Student: How does an antibody hold a surface where charged and oily groups sit side by side? This site has a helix with a neighboring glutamate and arginine close to hydrophobic side chains, flanked by strands and loops. It belongs to a ubiquitin-like domain-containing protein from Aphis gossypii.

The target sequence is MAESKGDAPENRITIKVESSIVGHYDTVFYSMKKTSKIQILMNAYCERTGFDIRSIRFVFNNRVISERVTPSFLEMEDGSEIYVHRAQGGPDDYNNLYLL

The starting antibody Fv is VH: EVKLHQSGAELVNPGASVKISCKAPGYDIDDTYIEWVKQRPGHGLEWIGEIFPGLESINYNEKFKDKATFTADTSSNTAYMQLSSLTSDDSAVYYCAKLVFRYWGQGTTVTVSS VL: DIELTQSPSSMYASLGERVTITCKASQDVSGRLNWFQQKPGKSPKTLIYHANNLQDGVPSRFSGSGSGQDYSLIISSLEFEDMGIYYCLQFYSLPLTFGGGTKLELK

In silico complex, binder last:
Amino acid sequence: MAESKGDAPENRITIKVESSIVGHYDTVFYSMKKTSKIQILMNAYCERTGFDIRSIRFVFNNRVISERVTPSFLEMEDGSEIYVHRAQGGPDDYNNLYLL
Amino acid sequence: EVKLHQSGAELVNPGASVKISCKAPGYDIDDTYIEWVKQRPGHGLEWIGEIFPGLESINYNEKFKDKATFTADTSSNTAYMQLSSLTSDDSAVYYCAKLVFRYWGQGTTVTVSS
Amino acid sequence: DIELTQSPSSMYASLGERVTITCKASQDVSGRLNWFQQKPGKSPKTLIYHANNLQDGVPSRFSGSGSGQDYSLIISSLEFEDMGIYYCLQFYSLPLTFGGGTKLELK
């Protein structure tokens, strides 16, 4: 979406979310503030796709990202890509494998 | 328990506007879609549109883009739908819902007097 | 727009009977489909979300199945309180759309 509520353009980025899950290849774009937690994007994605957030991984620059970080922390820029994969070993894997 | 609480029934004149509120106590409306639905007898359920406040994302059904306006106040954790230029066709029950309709408000009856 | 066709539009069934209500989408909705029950004067109540997940507080006699374009709501043994109108909804693509409803009446 091109419209925003009064924020300067440099505070927002568009993030491409791309599923690599077999049978569920999809691309969705989200515009959000760089200071907002990635949790917002993850919630919107899971709400619409029906994936359980614990069953998938969100990957940026080949690293699994936590819902608690922000685009600013990850140094994301406009057009940054997040890839979605299935979790390998169960719910605990995405909580324990990567330190951010 | 998840509850959506909507504002009370409205009796309004043709040509007026009405603003319906939808409050989600205990939940931050910033990180979910809030959906709006119209129901008239004989017309089933119609999706009016949605707002995701944290993403600043609003999607209107084309049928309602000139009728409905969505806003949200995250400090009061309340979503709003304003209906403008009311006619008798706008007399209906209006619902809000969240989490892709897993939770529904109790409905707000709008009656446009003749 | 994705059209949802519910069948039947209305039906009578006896207590204890197995009831099946279908919802056919005009295109693949990939399991992004919910089922609701509505009783007169009440808001819709969610029964099944994402095709086959039972909503909390809904009796286990309700279940959902299907994929692609073809979905079903099943009541394994009909009870008196199950009378009402049943709707499906797709949320695969905008605009979100509802089925026309299935009125279930006790015989």

Tutor: Charges need partners or water, while oily surfaces favor being covered, so a binder has to accommodate both. All the structures and binding outcomes here come from computation, not measurement. H: and L: mark the antibody's heavy and light chains, numbered sequentially, and residues without a prefix are the target's. Each mutant is compared with the template, the best design up to that point.

Student: The first mutant has L to S at position H:55 and V to L at position H:100. In CDR-H2, H:L55 lies against Y30 and I40, and its backbone hydrogen-bonds to R12. In CDR-H3, H:V100 rests against E47. What happens?

Tutor: Predicted affinity decreases sharply, and no reliable binding arrangement emerges. Serine may leave Y30 and I40 poorly covered, but the larger leucine at H:100 could also be responsible.

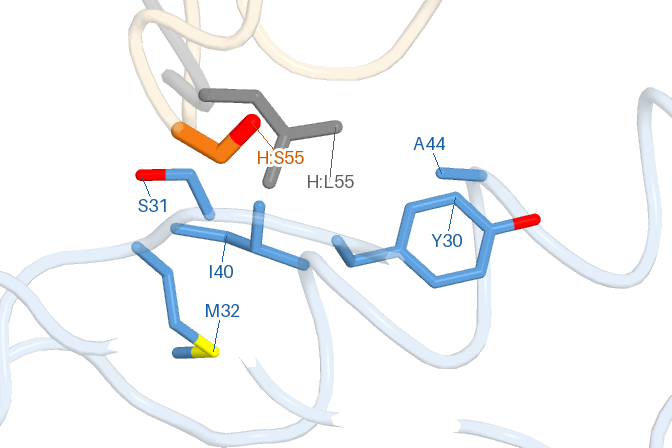
L to S at position H:55 is shown near Y30, I40 and A44, with the old side chain gray, the new one orange and target residues blue. In every panel, a dashed line is a polar contact in that particular model; the text follows the consensus of the predictions, so the two can differ.

Student: What about Y to N at position H:33? This CDR-H1 tyrosine lies across A44, E47 and R48 on the helix.

Tutor: That ranks far worse, and the model cannot place the antibody with confidence. A broad ring can cover alanine and the carbon stems of both charged residues, whereas asparagine is probably too short and polar.

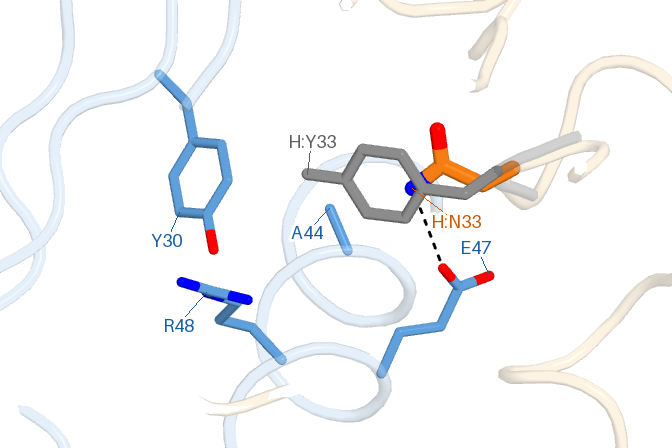
Y to N at position H:33 is shown with Y30, A44, E47 and R48.

Student: Take E to G at position H:56 with F to I at position L:91. H:E56 lies along R12 and forms salt bridges with it and K33. L:F91, in CDR-L3, presses against R48.

Tutor: The pair is predicted to impair binding. Glycine only grazes R12, and isoleucine hardly reaches R48. Lost charge pairing or lost packing could explain it, and this mutant cannot separate them.

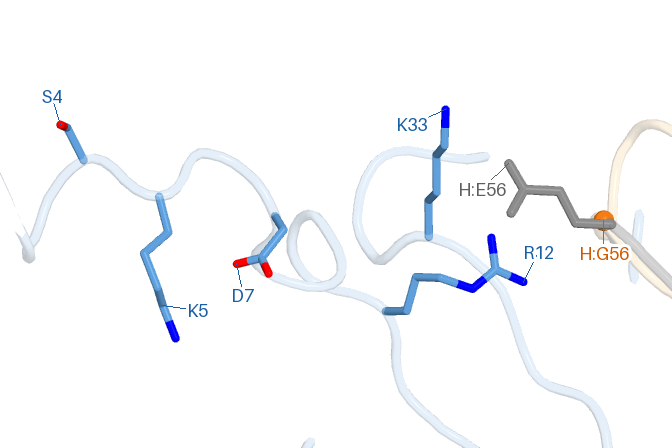
E to G at position H:56 is shown with target residues including D7, R12 and K33.

Student: Suppose the tyrosine over A44, E47 and R48 takes on a charge, with Y to R at position H:33?

Tutor: Predicted affinity decreases greatly. The arginine does form a salt bridge with E47, and H:D31 gains a backbone hydrogen bond with N43, but the ring's packing disappears, as does a salt bridge between H:E35 and R48. Together with the asparagine result, this suggests that covering the helix matters more here than pairing a charge.

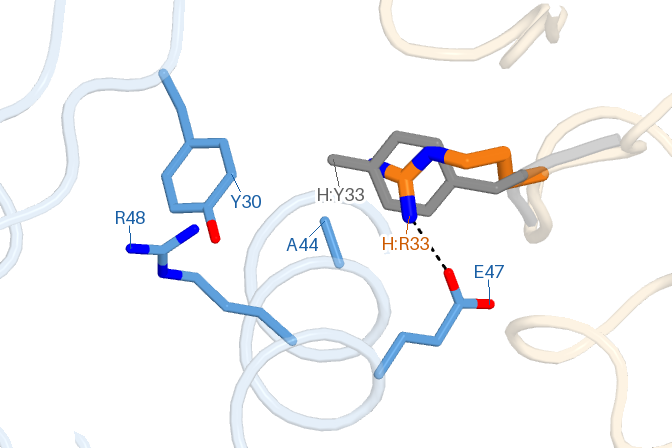
Y to R at position H:33 is shown beside A44, E47 and R48.

Student: Another mutant combines Y to T at position H:33, V to L at position H:100 and H to Y at position L:50. The first two sites meet the helix, as before. L:H50, in CDR-L2, touches G50 and hydrogen-bonds to the backbones of E47 and G50.

Tutor: It ranks much worse, with no dependable model of the complex. Losing the H:33 ring again is a plausible cause, so we learn little about the other replacements.

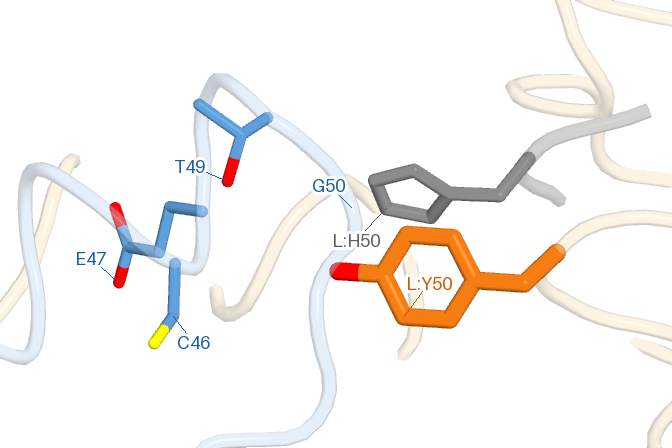
H to Y at position L:50 is shown near C46, E47, T49 and G50.

Student: How about D to A at position H:30, D to T at position H:31 and E to I at position H:56? H:D30 has no lasting target contact, H:D31 brushes I40, N43 and E47, and H:E56 pairs with R12 and K33.

Tutor: These are predicted to impair binding severely, and the antibody's placement becomes uncertain. Removing three acidic groups may upset the attraction to the target's basic residues, though none can be singled out.

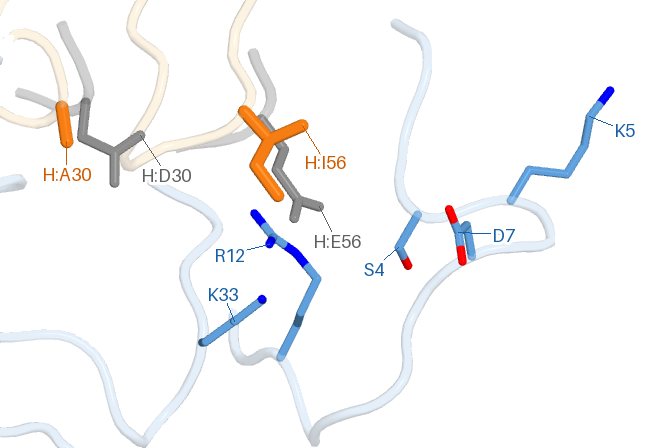
E to I at position H:56 and D to A at position H:30 are shown with target residues including R12 and K33.

Student: Now consider F to L at position H:101 with F to I at position L:91. H:F101, in CDR-H3, makes no consistent target contact, while L:F91 leans on R48.

Tutor: Predicted affinity increases, and this becomes the template. H:L101 also stays off the target, and L:I91 only skims E47 and R48. H:D31 gains a backbone hydrogen bond with N43, while the salt bridge from H:E35 to R48 is lost. The contacts don't readily explain the gain. Still, isoleucine at L:91 is tolerated in this company, which casts some suspicion on the earlier glycine at H:56.

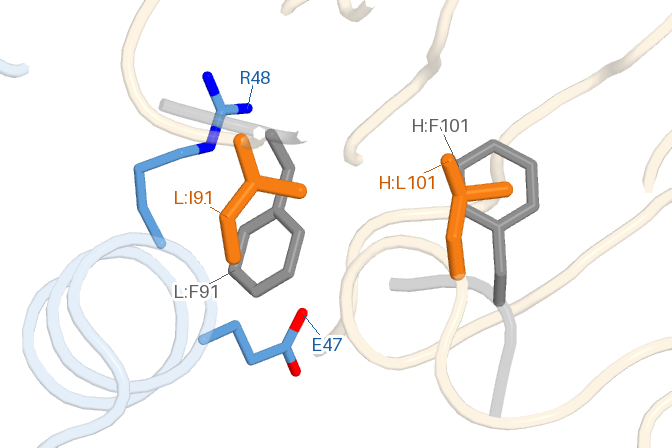
F to I at position L:91 and F to L at position H:101 are shown with E47 and R48.

Student: What does L to G at position H:99 do? That CDR-H3 leucine sits against E47.

Tutor: It ranks better, so the glycine joins the template. Contact with E47 becomes faint, and H:D31 picks up a hydrogen bond to Q39. Removing bulk or freeing the backbone may let the neighboring loops settle more comfortably on the helix.

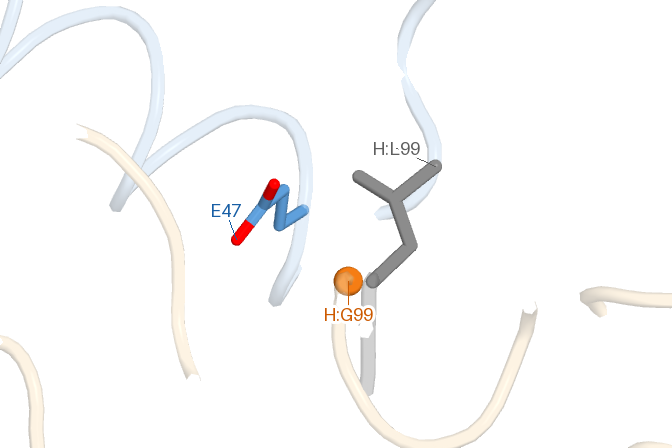
L to G at position H:99 is shown beside E47.

Student: And G to Y at position H:54, where a CDR-H2 glycine just brushes I40?

Tutor: There is a large decrease in predicted affinity. The tyrosine does lie against I40, but H:F52 loses its own contact with I40, and the bond from H:D31 to Q39 goes. In this setting the ring seems to displace existing contacts.

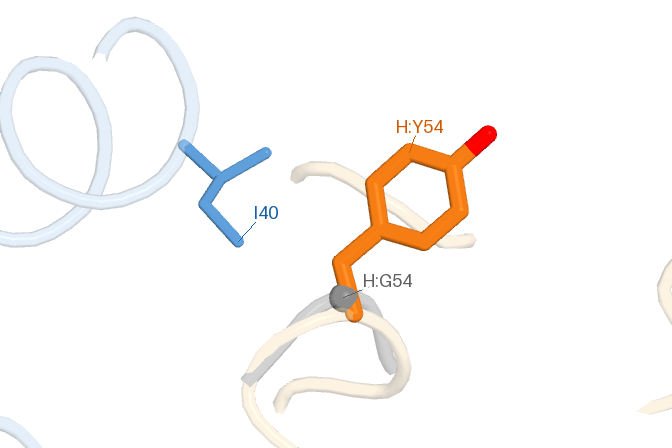
G to Y at position H:54 is shown beside I40.

Student: What if E to I at position H:50 comes with G to E at position H:99? H:E50, in CDR-H2, forms a salt bridge with R48, and H:G99 lightly touches E47.

Tutor: The mutant ranks far worse and yields no trustworthy binding geometry. It removes a partner for R48 and puts a negative charge near E47, and either could be costly.

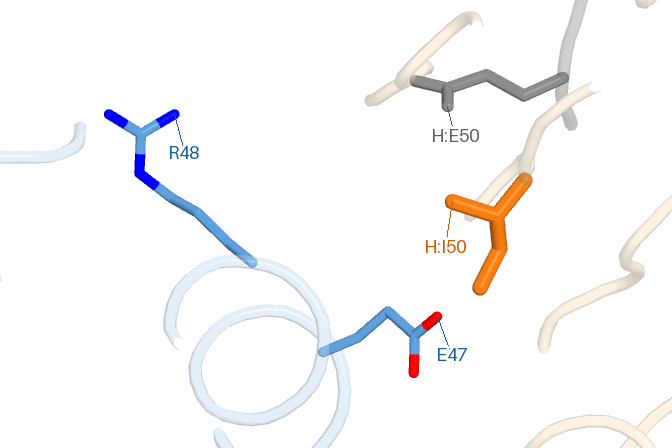
E to I at position H:50 is shown with E47 and R48.

Student: Consider G to Y at position H:54, E to R at position H:56 and R to D at position H:102. H:G54 skims I40. H:E56 pairs with R12 and K33 but also lies near the like-charged D7. H:R102, in CDR-H3, has no regular target contact.

Tutor: This combination is predicted to improve binding, and all three enter the template. The antibody shifts on the target. H:Y54 covers I40 and makes a backbone hydrogen bond with R12. H:R56 lies against S31 and R12, despite sharing the latter's charge, and H:D102 stays off the target.

Elsewhere, H:L55 forms a backbone-to-backbone hydrogen bond with S31, H:Y33 bonds to Y30, and H:E50 nestles against R48. Lost are the links of H:D31 to Q39 and H:F52 to I40, and a backbone hydrogen bond between H:Y33 and E47. Since the tyrosine alone was unfavorable, its companions presumably permit a fit that accommodates it, but no single replacement can take the credit.

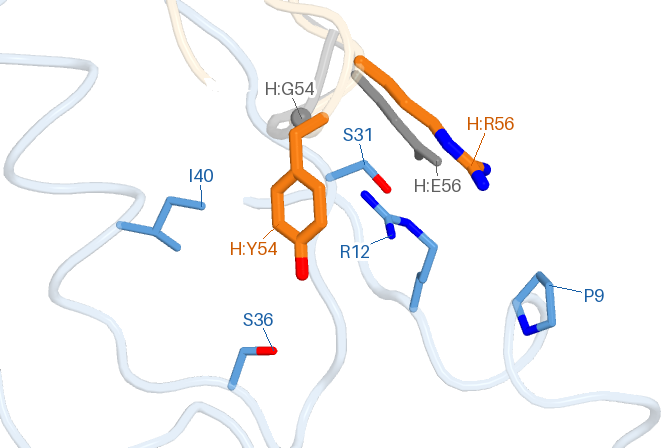
E to R at position H:56 and G to Y at position H:54 are shown near R12, S31 and I40, with the old binder laid onto the new pose.

Student: What comes of G to H at position H:99 with V to D at position H:100? The glycine grazes E47, and the valine rests against it.

Tutor: Predicted affinity decreases. Histidine contacts E47 and R48 and hydrogen-bonds to the E47 backbone, and H:Y33 regains its backbone bond with E47. However, aspartate hardly meets E47, and L:S30, in CDR-L1, loses a hydrogen bond to R86. Renewed bulk at H:99 or an acid near E47 may outweigh the additions.

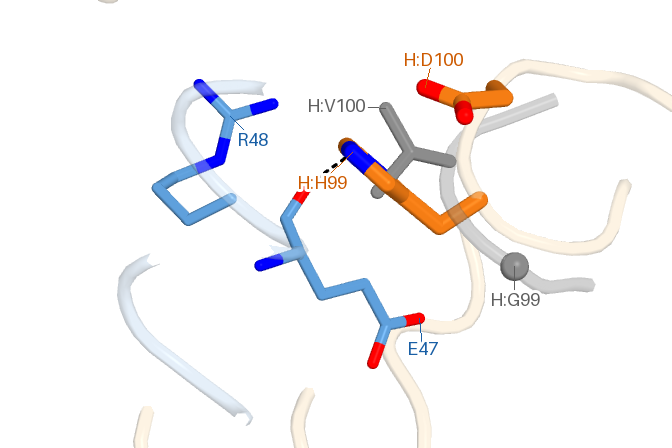
G to H at position H:99 and V to D at position H:100 are shown with E47 and R48.

Student: How does L to Y at position H:55 fare? The leucine covers Y30 and I40, with its backbone bonded to that of S31.

Tutor: It ranks much worse. Tyrosine keeps those contacts, reaches M32, L41 and A44, and hydrogen-bonds to the backbones of I40 and L41. Meanwhile H:Y33 loses contact with A44. Perhaps the larger ring crowds the space between strand and helix, or burying its hydroxyl costs more than the bonds repay.

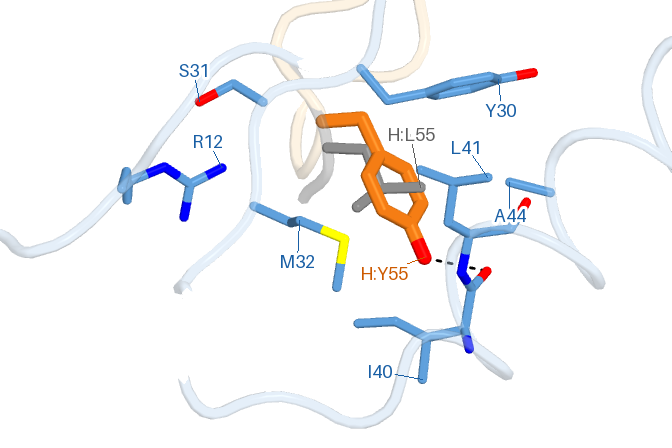
L to Y at position H:55 is shown among Y30, S31, M32, I40, L41 and A44.

Student: Take F to L at position H:52 with L to N at position H:55. H:F52 sits against A44, and H:L55 against Y30 and I40.

Tutor: Together they are predicted to impair binding greatly, and no convincing complex forms in the model. Like serine earlier, asparagine may be too polar for this patch, though both came with another replacement.

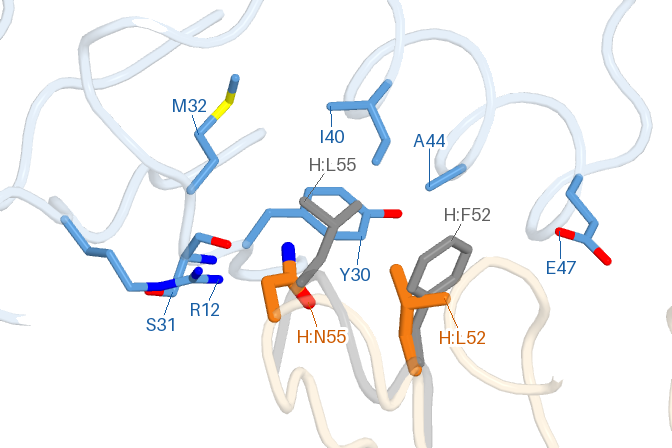
L to N at position H:55 and F to L at position H:52 are shown near Y30, I40 and A44, with the mutant laid onto the template's pose.

Student: And F to L at position H:52 with L to F at position H:55, at those same contacts with A44, Y30 and I40?

Tutor: That ranks worse than the template, though less drastically. H:F55 keeps leucine's contacts and extends to M32, L41 and A44, while H:L52 now meets Y30. H:Y33 trades its packing against A44 for a hydrogen bond to that residue's backbone, and H:T32 loses its hydrogen bond to E47. Only H:55 differs from the previous mutant, which supports a hydrophobic preference there. Yet both rings tried at H:55 accompany a loss of packing by H:Y33, suggesting that leucine is the better size.

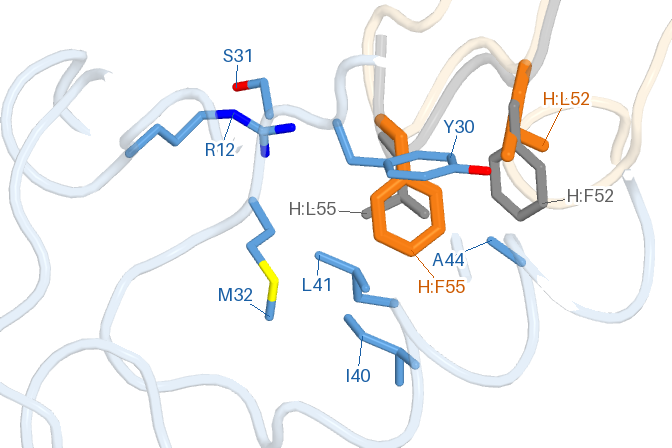
L to F at position H:55 and F to L at position H:52 are shown among Y30, M32, I40, L41 and A44.

Student: Which design comes out best overall?

Tutor: The current template, which ranks far better than the start and has a confidently predicted interface. It carries H:Y54, H:R56, H:G99, H:L101, H:D102 and L:I91.

Its sequence is VH: EVKLHQSGAELVNPGASVKISCKAPGYDIDDTYIEWVKQRPGHGLEWIGEIFPYLRSINYNEKFKDKATFTADTSSNTAYMQLSSLTSDDSAVYYCAKGVLDYWGQGTTVTVSS VL: DIELTQSPSSMYASLGERVTITCKASQDVSGRLNWFQQKPGKSPKTLIYHANNLQDGVPSRFSGSGSGQDYSLIISSLEFEDMGIYYCLQIYSLPLTFGGGTKLELK

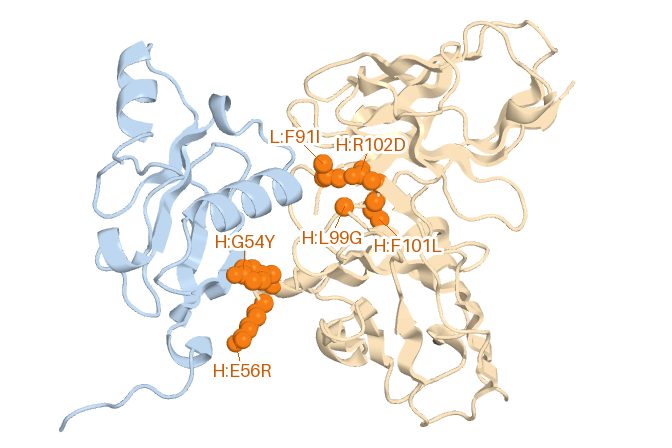
The whole final complex is shown with the target pale blue, the binder pale orange and side chains that differ from the start as orange spheres.

Student: So what does this target want from a binder?

Tutor: The predictions favor a tyrosine at H:33 across A44, E47 and R48, and a medium-sized hydrophobic side chain, leucine, at H:55 over Y30 and I40. They favor glycine over leucine at H:99, and tyrosine at H:54 only when it comes with H:R56 and H:D102.

The best model also has an acid at H:50 paired with R48, a ring at H:52 on A44, and H:T32 and H:V100 against E47, though none was varied alone. The light chain adds L:Y92 against the V22 to H24 loop and F51, and L:L94 and L:L96 around R48, all untested by replacement.

The predictions argue against trading the H:33 ring for a small polar or charged group, against polar or aromatic replacements at H:55 and, more tentatively, against acids at H:99 or H:100 beside E47. Above all, they disfavor adding local contacts at the expense of the fit around them.